# An antibody Fv against a bacterial DUF7674 protein

The target is a bacterial protein containing a DUF7674 domain, and the sequence used here may be just one domain of it.

Target sequence: MYSYLGIVNDLLREFPEIIKNYEKEIAWIKDTFQSRETEGQTIYFDRCFCDYIGHLLVNECQDNIKIKKVFTFLENMAVSEDQEVKNLLQVTVLEYLRSWYLLQNKSEKFMLPETRKIFDCVKSYLPEPLQDAIPYFPT

Starting Fv: VH: EVQLQQSGPVLVKPGASVKISCKASGYDFTKSRMHWVRQSNGKSLEWIGRILAQINYTSYKHNFKDKASLTVDKSSSTAYMELHSLTSEDSAVYYCARWPFDYWGQGTTLTVSS VL: QAVVTQESALTTSPGETVTLTCRSSTGAVSLRYHANWVQEKPDHLFTGLIAGISRRVPGVPARFSGSLIGDKAALTITGAQTEDEAIYFCALRSFRIWVFGGGTKLTVL

Predicted starting complex, target first:
């Protein structure tokens, strides 16, 4: 099962393409916040993984296999006995999906049961998306 | 009508701790995020952190992680910020503001003086 | 150590259009970043104007609009009124924290 200390390694094992696509941005974030922000889990999930997920969802020609693989990974986070893993899922990925009408609409059908329970919690304190524009995804 | 009512002004000596309250009314407190911000004499606003009341999840600006502790009391719809190891540099007006910064408390003036 | 930069002061006249800008030292403001605008009137009266770059807070007059202009977030007041004289702060979400600008003092003759 996933643990908070190991979750970034698990992410990069399942989705090695993430670091390659965002290598420059990650290096810049680490350089800019190195002395003040040392929690790598939130960097990788809030920036790298969210951008990856958003890109897959916006491009409807993308392979549903990749999208299902993402939501299987999220479900494995949602069932973790480590509460910090569930908190990470909630406050990074699921808040991101809730914040954009387009992302919410494209993602809900892929949510597995435990992920959906946490997403319903997010909806209770973010009752509607605040952002109408399509997210920007660097190439 | 949404209202955020903060506790009154505080005068303390260096090294003290203080707890500032923010009582919310006019909306469902458990379905909200509460932010804390301070305004120093230079007119600058400084974000301190936020608390997600439903699960007590906190996030802090890095320089406030050891200075501030955010809590909530759901039964009284009240958010709290405790400030530790105060110095004169912590003298400011402190605000609570709900997401998305639409409603703010009236401010709590903190004076740290020897 | 992100810095958010705003004009320190702007002067306009009733009926004119004025644009306030907000730039991050950590890079271009984009749709990935949240940008909020807050108004401070005398006696520390703070109210929200704009959330998420362009969404007007309910009850805010239609003359206030938010946008992206180039690499900056912008607040535009179309047809400024004398009661719009205030200090305007932008707040940018940088990573998982919020950083406020220094504020723009808007004077309306």
């Amino acid at each position: 099962m996933y643990s908070y200390l190991g979750i970034v390694n698990d992410l990069l094992r399942e989705f090695p393409e993430i670091i390659k696509n965002y290598e420059k941005e990650i290096a810049w974030i680490k350089d800019t916040f190195q002395s003040r922000e040392t929690e790598g889990q939130t960097i990788y999930f809030d920036r790298c993984f969210c951008d990856y997920i958003g890109h897959l969802l916006v491009n409807e020609c993308q392979d549903n296999i990749k999208i299902k693989k993402v939501f299987t990974f999220l479900e494995n986070m949602a069932v973790s006995e480590d509460q910090e893993v569930k908190n990470l899922l909630q406050v990074t990925v699921l808040e991101y999906l809730r914040s954009w009408y387009l992302l919410q609409n494209k993602s809900e059908k892929f949510m597995l049961p435990e992920t959906r329970k946490i997403f319903d919690c997010v909806k209770s304190y973010l009752p509607e998306p605040l952002q109408d524009a399509i997210p920007y995804f660097p190439t | 009508e949404v209202q955020l009512q903060q506790s009154g002004p505080v005068l303390v000596k260096p090294g003290a701790s203080v707890k500032i309250s923010c009582k919310a009314s006019g909306y469902d407190f458990t379905k909200s995020r509460m932010h804390w911000v301070r305004q120093s004499n230079g007119k600058s606003l400084e974000w301190i952190g936020r608390i997600l009341a439903q699960i007590n999840y906190t996030s802090y600006k890095h320089n406030f992680k050891d200075k501030a502790s955010l809590t909530v009391d759901k039964s009284s719809s009240t958010a709290y910020m405790e400030l530790h190891s105060l110095t004169s540099e912590d003298s400011a007006v402190y605000y609570c503001a709900r997401w998305p910064f639409d409603y703010w408390g009236q401010g709590t003036t903190l004076t740290v003086s020897s | 150590q992100a810095v958010v930069t705003q004009e320190s002061a702007l002067t306009t006249s009733p009926g004119e259009t004025v644009t306030l800008t907000c730039r991050s030292s950590t890079g271009a403001v984009s749709l990935r970043y949240h940008a909020n605008w807050v108004q401070e009137k005398p006696d520390h009266l703070f109210t929200g104007l704009i959330a998420g770059i362009s969404r007007r807070v309910p009850g805010v007059p239609a003359r206030f609009s938010g946008s992206l202009i180039g690499d900056k977030a912008a607040l535009t007041i179309t047809g400024a009124q004398t009661e719009d004289e205030a200090i305007y702060f932008c707040a940018l979400r940088s990573f998982r924290i919020w950083v406020f600008g220094g504020g723009t003092k808007l004077t309306v003759l």

The site spans several helices and a loop near the C-terminus. The helices present acidic Asp46, Asp51 and Glu95, basic Arg47, and the nonpolar surfaces of Val91 and Tyr125, while the loop contributes Leu130 and Gln131. Binder residues carry the prefix H: (heavy) or L: (light) and are numbered sequentially along each chain; unprefixed residues belong to the target. All structures and binding outcomes here are computed predictions, not measurements.

## 1. H:Leu52, L:Gly27 and L:Arg55

The variant with H:Leu52 to Met, L:Gly27 to Phe and L:Arg55 to Met is predicted to bind far less strongly than the starting design. It cannot be placed reliably on the target. Originally, H:Leu52 in CDR-H2 rests against Tyr125, and L:Gly27 in CDR-L1 makes no lasting contact. L:Arg55 in CDR-L2 pairs with Asp132 and hydrogen-bonds to the backbone of Pro129 and Leu130. Methionine cannot reproduce those polar interactions, which may contribute.

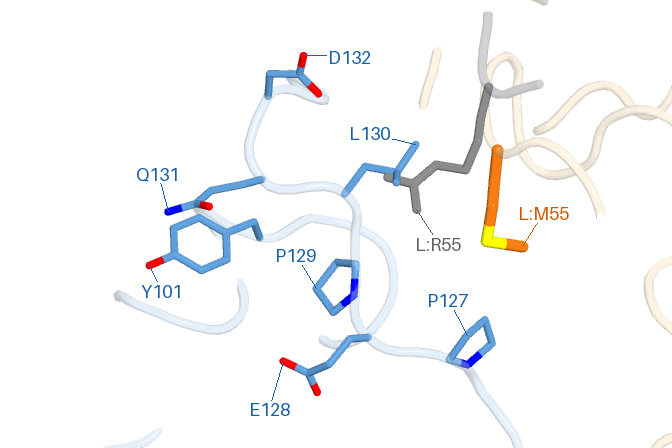
L:Arg55 to Met near Pro129, Leu130 and Asp132, with the old side chain gray, the new one orange and target residues blue. Each close-up shows one of several predicted models, with close polar atoms joined by dashes; the text goes by what most predictions agree on, which may be fewer bonds.

## 2. H:Gln54 and L:Arg96

Swapping H:Gln54 to Leu and L:Arg96 to His is classed as strongly affinity-reducing in the prediction. No dependable complex emerges. H:Gln54 in CDR-H2 normally hydrogen-bonds to Ser124, while L:Arg96 in CDR-L3 forms a salt bridge with Asp46 and a hydrogen bond to the Val91 backbone. Histidine, shorter and mostly neutral, seems unlikely to span those partners.

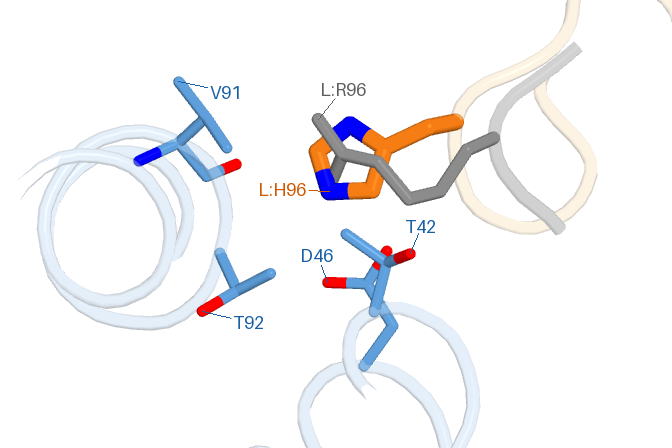
L:Arg96 to His, shown with Thr42, Asp46 and Val91.

## 3. H:Tyr57, L:Gly27 and L:Ser94

The model says that H:Tyr57 to Phe, L:Gly27 to Val and L:Ser94 to Asn greatly weaken the interface. The binding mode becomes uncertain. Beforehand, H:Tyr57 in CDR-H2 lies against Asn87 and Val91, L:Ser94 in CDR-L3 grazes Phe33, and L:Gly27 has no stable partner. These contacts do not explain the loss, although replacing glycine can strain a loop.

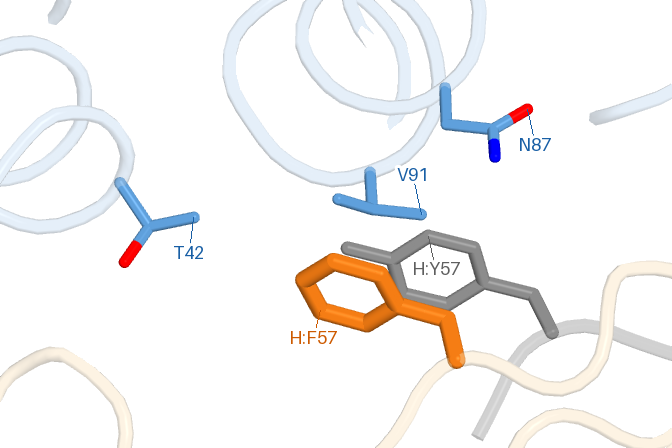
H:Tyr57 to Phe beside Asn87 and Val91.

## 4. L:His34, L:Arg55 and L:Phe95

With L:His34 to Tyr, L:Arg55 to Met and L:Phe95 to Tyr, predicted binding deteriorates sharply. The model settles on no clear arrangement. In the running best, L:His34 in CDR-L1 meets Gln131, and L:Phe95 in CDR-L3 nestles among Glu37, Thr42, Ile43 and Arg47. Larger rings might crowd either spot, and the L:Arg55 salt bridge is again removed.

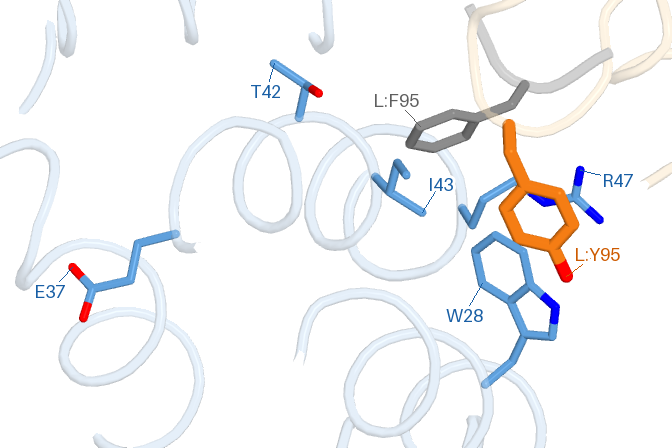
L:Phe95 to Tyr among Glu37, Thr42, Ile43 and Arg47.

## 5. H:Arg50, L:Arg93 and L:Phe95

The expected effect of H:Arg50 to Leu, L:Arg93 to Ile and L:Phe95 to Ser is to weaken binding severely. No trustworthy structure results. The swaps remove a CDR-H2 arginine that brushes Glu95, a CDR-L3 arginine paired with Asp46, and the ring beside Ile43 and Arg47. Losing positive charge opposite acids, along with packing surface, is a plausible cause.

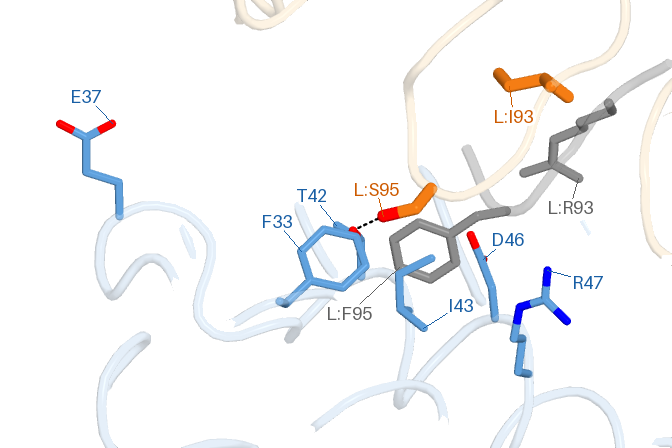
L:Phe95 to Ser and L:Arg93 to Ile near Ile43, Asp46 and Arg47.

## 6. H:Ser32 and H:Arg33

The variant with H:Ser32 to Ala and H:Arg33 to Tyr, both in CDR-H1, is predicted to bind more strongly. H:32 only skims Tyr125 in either form. H:Arg33 forms a salt bridge with Glu95 and leans on Tyr125; the tyrosine instead hydrogen-bonds to Glu95 and lies against both residues. A ring tipped with a hydroxyl may suit this mixed surface better, though the swaps are not tested separately.

Elsewhere, H:Gln54 gains a hydrogen bond to Gln90 and contact with Tyr125, while H:Tyr57 leaves Asn87 and L:Arg93 loses its salt bridge to Asp46. Both swaps carry forward into the new running best.

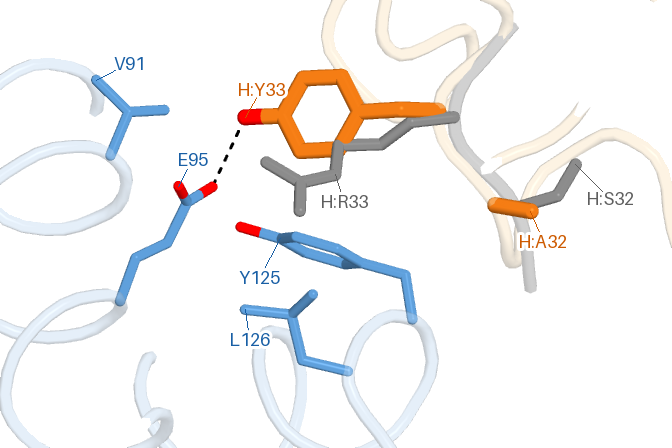
H:Arg33 to Tyr and H:Ser32 to Ala beside Glu95 and Tyr125.

## 7. H:Tyr33, H:Leu52 and L:Phe95

Prediction places H:Tyr33 to Ser, H:Leu52 to Tyr and L:Phe95 to Trp together in the strongly affinity-reducing class. The complex is left undefined. Serine keeps a hydroxyl but probably cannot reach Glu95 or cover Tyr125. The other swaps add bulk where H:Leu52 meets Tyr125 and where L:Phe95 now meets Asp46 and Arg47.

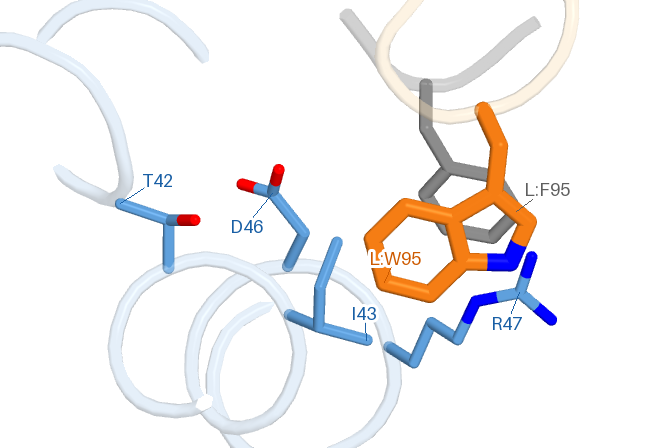
L:Phe95 to Trp, overlaid on the earlier design's pose near Asp46 and Arg47.

## 8. H:Tyr33 and L:Leu31

According to the model, H:Tyr33 to Thr with L:Leu31 to Pro weakens the interface drastically. No credible placement is found. Threonine lacks the reach and flat face that tyrosine offers Glu95 and Tyr125. Proline replaces a CDR-L1 leucine lying against Trp100, Ala133 and Pro135, so this variant alone cannot assign the loss.

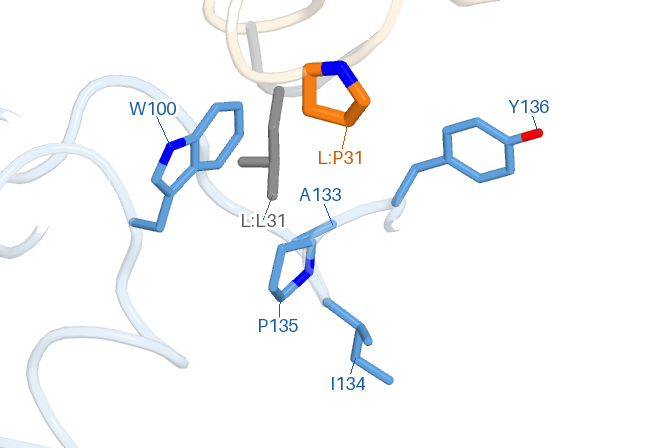
L:Leu31 to Pro near Trp100, Ala133 and Pro135.

## 9. H:Gln54, H:Asn56 and L:Phe95

For the variant with H:Gln54 to Ile, H:Asn56 to Asp and L:Phe95 to His, binding is expected to persist about unchanged. H:Ile54 gives up the hydrogen bonds to Gln90 and Ser124, keeps Tyr125 and adds nonpolar contact with Cys121. L:His95 leaves Asp46 but hydrogen-bonds to Arg47. H:56 in CDR-H2 has no steady partner in either form. Gains and losses may cancel, and the running best stands.

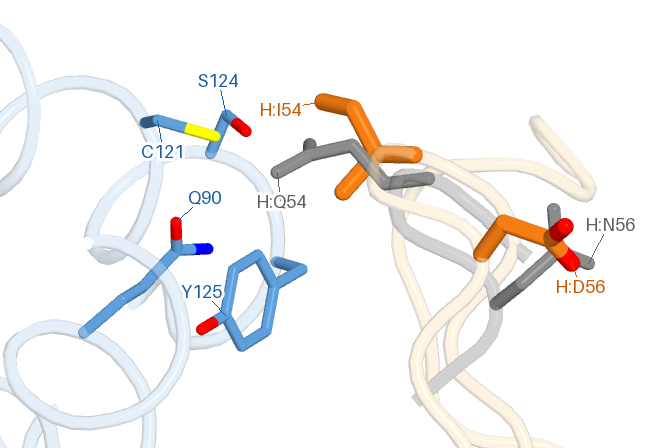
H:Gln54 to Ile and H:Asn56 to Asp, with Gln90, Cys121, Ser124 and Tyr125.

## 10. L:Arg55 and L:Phe95

What L:Arg55 to Trp and L:Phe95 to Trp are predicted to do is weaken binding. L:Arg55 has no persistent contact in the current running best, whereas its replacement rests on Leu130. L:Trp95 meets Asp46 and Arg47 just as phenylalanine does. The contacts do not account for the decline; lost positive charge or awkward bulk might.

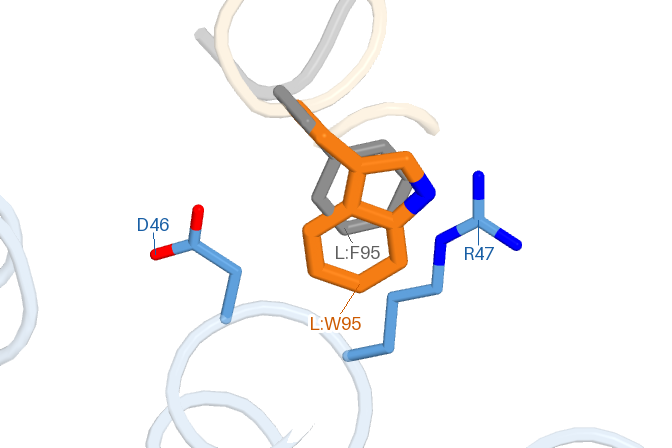
L:Phe95 to Trp beside Asp46 and Arg47.

## 11. H:Tyr33, H:Leu52 and L:Arg96

The variant with H:Tyr33 to Ala, H:Leu52 to Glu and L:Arg96 to Ala is expected to bind much less strongly. Its position on the target is unresolved. The alanines strip away the groups that bond to Glu95, Asp46 and the Val91 backbone, while glutamate puts a charge where leucine covers Tyr125. Any of these could be costly.

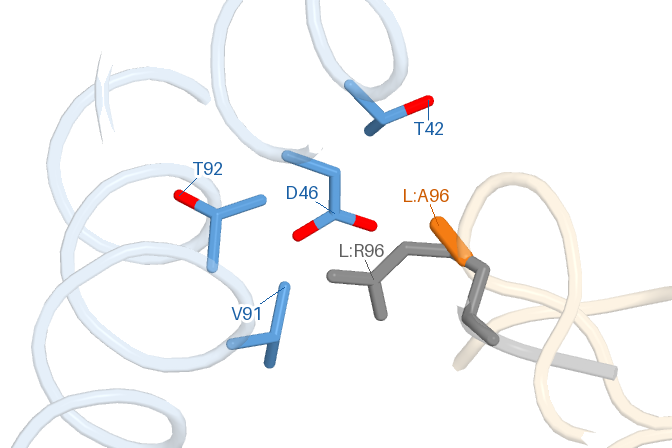
L:Arg96 to Ala, shown with Asp46 and Val91.

## 12. H:Tyr33, L:Ser30 and L:Arg96

The computed classification for H:Tyr33 to Phe, L:Ser30 to Asp and L:Arg96 to Gly is strongly affinity-reducing. No convincing complex forms in the model. Phenylalanine retains the ring but cannot hydrogen-bond to Glu95, and L:Ser30 in CDR-L1 is only lightly in touch with Tyr136. Since glycine also removes the L:Arg96 bonds to Asp46 and Val91, the value of the tyrosine hydroxyl remains open.

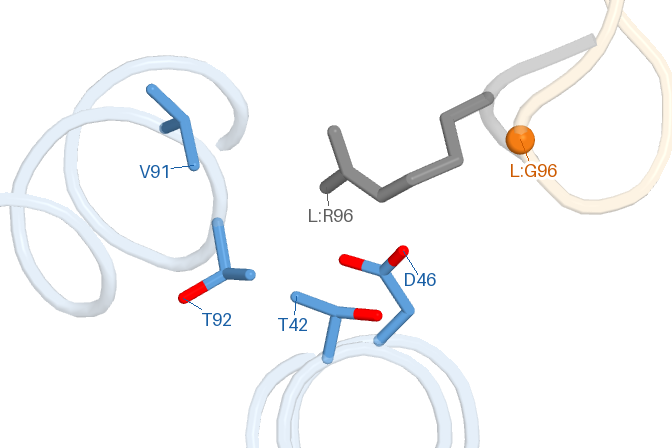
L:Arg96 to Gly, superimposed on the earlier design's pose near Asp46 and Val91.

## 13. H:Gln54, L:Leu31 and L:Phe95

The model says that H:Gln54 to Ile, L:Leu31 to Pro and L:Phe95 to His strengthen the interface. H:Ile54 again trades hydrogen bonds for a nonpolar fit against Cys121 and Tyr125. L:His95 hydrogen-bonds to Arg47 and also meets Trp28. L:Pro31 gives up leucine's contacts with Trp100, Ala133 and Pro135, but its backbone hydrogen-bonds to Gln131. Nearby, L:Arg32 and L:Arg93 gain salt bridges to Asp46, and H:Ile55 reaches Gln90.

Variant 9 shares the isoleucine and histidine, so the difference lies in adding proline, retaining H:Asn56, or both. Proline may help by shaping CDR-L1, and its presence here makes H:Thr33 the likelier problem in variant 8. All three swaps join the running best.

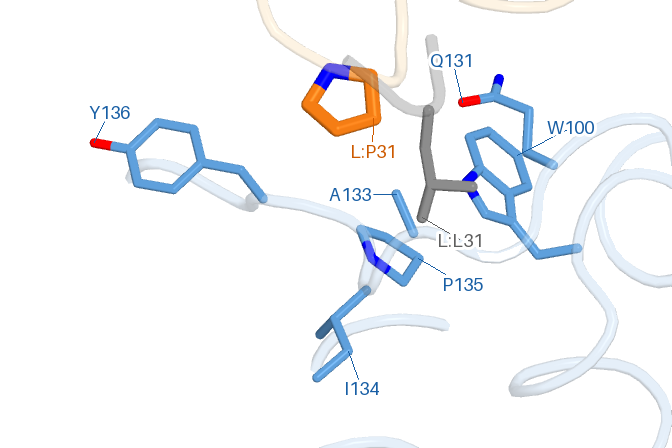
L:Leu31 to Pro, shown with Trp100, Gln131, Ala133 and Pro135.

## 14. H:Tyr57, L:Ser30 and L:Ala51

With H:Tyr57 to Thr, L:Ser30 to Lys and L:Ala51 to Thr, modelled binding deteriorates greatly. The small H:Thr57 only grazes Val91, where tyrosine sits firmly. L:Lys30 loses the faint contact with Tyr136, and framework position L:51 stays marginal to Leu130. L:Arg32 also loses its salt bridges to Asp46 and Asp51, and L:Arg96 leaves Ile43. Thinner packing and broken charge pairs may both matter.

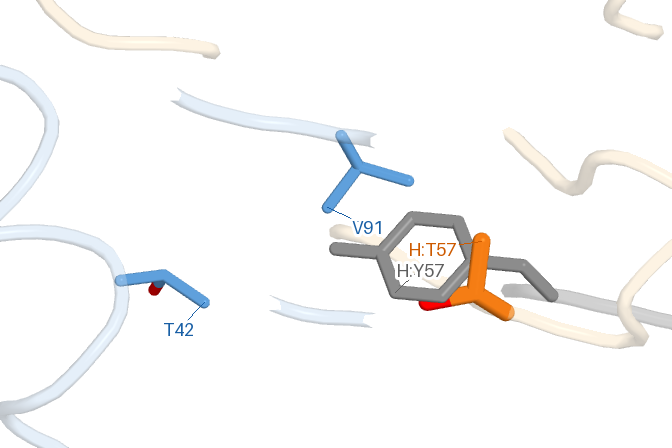
H:Tyr57 to Thr near Thr42 and Val91.

## 15. L:Ser30, L:Ala35 and L:Ser54

The predicted effect of L:Ser30 to Thr, L:Ala35 to Pro and L:Ser54 to Thr is to leave binding roughly as it is. L:Thr30 makes fuller contact with Tyr136, L:Thr54 in CDR-L2 now brushes Asp132, and L:35 in CDR-L1 remains without a partner. L:Pro31 and L:His34 lose their hydrogen bonds to Gln131, perhaps offsetting those small gains. The swaps are not kept.

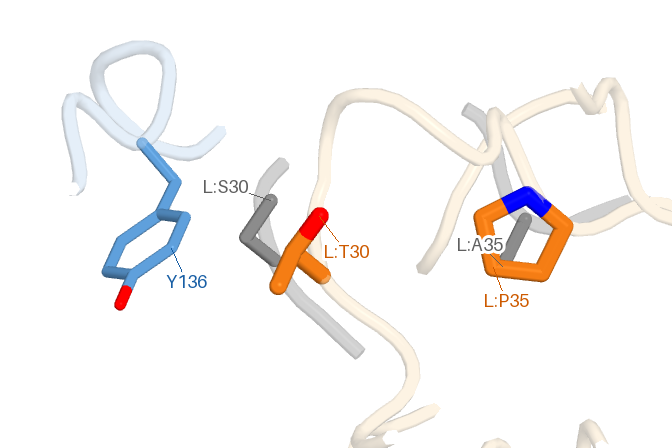
L:Ser30 to Thr and L:Ala35 to Pro, with Tyr136.

## 16. L:His34 and L:Ala35

The variant with L:His34 to Gly and L:Ala35 to Pro is predicted to bind about as strongly as the running best. Glycine loses histidine's contact with Trp100 and its hydrogen bond to Gln131, and the L:Pro31 bond to Gln131 goes too. L:35 still has no steady contact. The Gln131 hydrogen bonds therefore seem dispensable, at least alongside L:Pro35. Neither swap is kept.

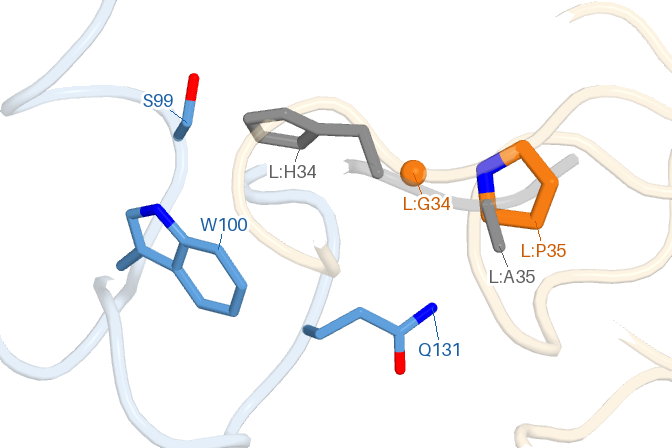
L:His34 to Gly and L:Ala35 to Pro near Trp100 and Gln131.

## The resulting design

The overall best is variant 13, which carries H:Ser32 to Ala, H:Arg33 to Tyr, H:Gln54 to Ile, L:Leu31 to Pro and L:Phe95 to His. It is predicted to bind far better than the start, with a confidently modelled interface.

Final Fv: VH: EVQLQQSGPVLVKPGASVKISCKASGYDFTKAYMHWVRQSNGKSLEWIGRILAIINYTSYKHNFKDKASLTVDKSSSTAYMELHSLTSEDSAVYYCARWPFDYWGQGTTLTVSS VL: QAVVTQESALTTSPGETVTLTCRSSTGAVSPRYHANWVQEKPDHLFTGLIAGISRRVPGVPARFSGSLIGDKAALTITGAQTEDEAIYFCALRSHRIWVFGGGTKLTVL

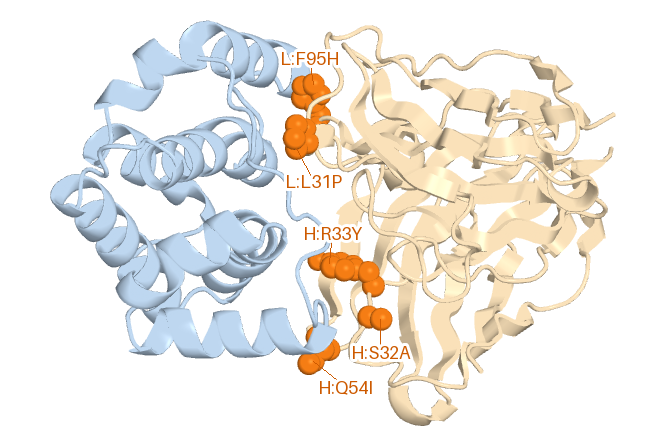
The whole final complex, with the target pale blue, the binder pale orange and side chains that differ from the start as orange spheres.

## What this target wants

On the heavy chain, the predictions favor aromatic and aliphatic cover around Tyr125. Tyrosine at H:33 combines that cover with a hydrogen bond to Glu95, supported by H:Leu52 and H:Ile54. H:Tyr57 covers Val91, and the unvaried H:Trp99 rests on Leu130.

On the light chain, they favor arginines facing acids: L:Arg32, L:Arg93 and L:Arg96 converge on Asp46, with L:Arg32 also reaching Asp51, and L:Arg55 pairs with Glu128 in the final model. A compact polar ring at L:95 suits Arg47, and proline at L:31 accompanies the best result, although hydrogen bonds to Gln131 appear optional.

The predictions disfavor variants that shrink H:Tyr33 or H:Tyr57, replace H:Leu52, enlarge L:95, or remove arginine from L:55, L:93 or L:96. Every swap is tested in combination, so these preferences remain inferences about individual positions.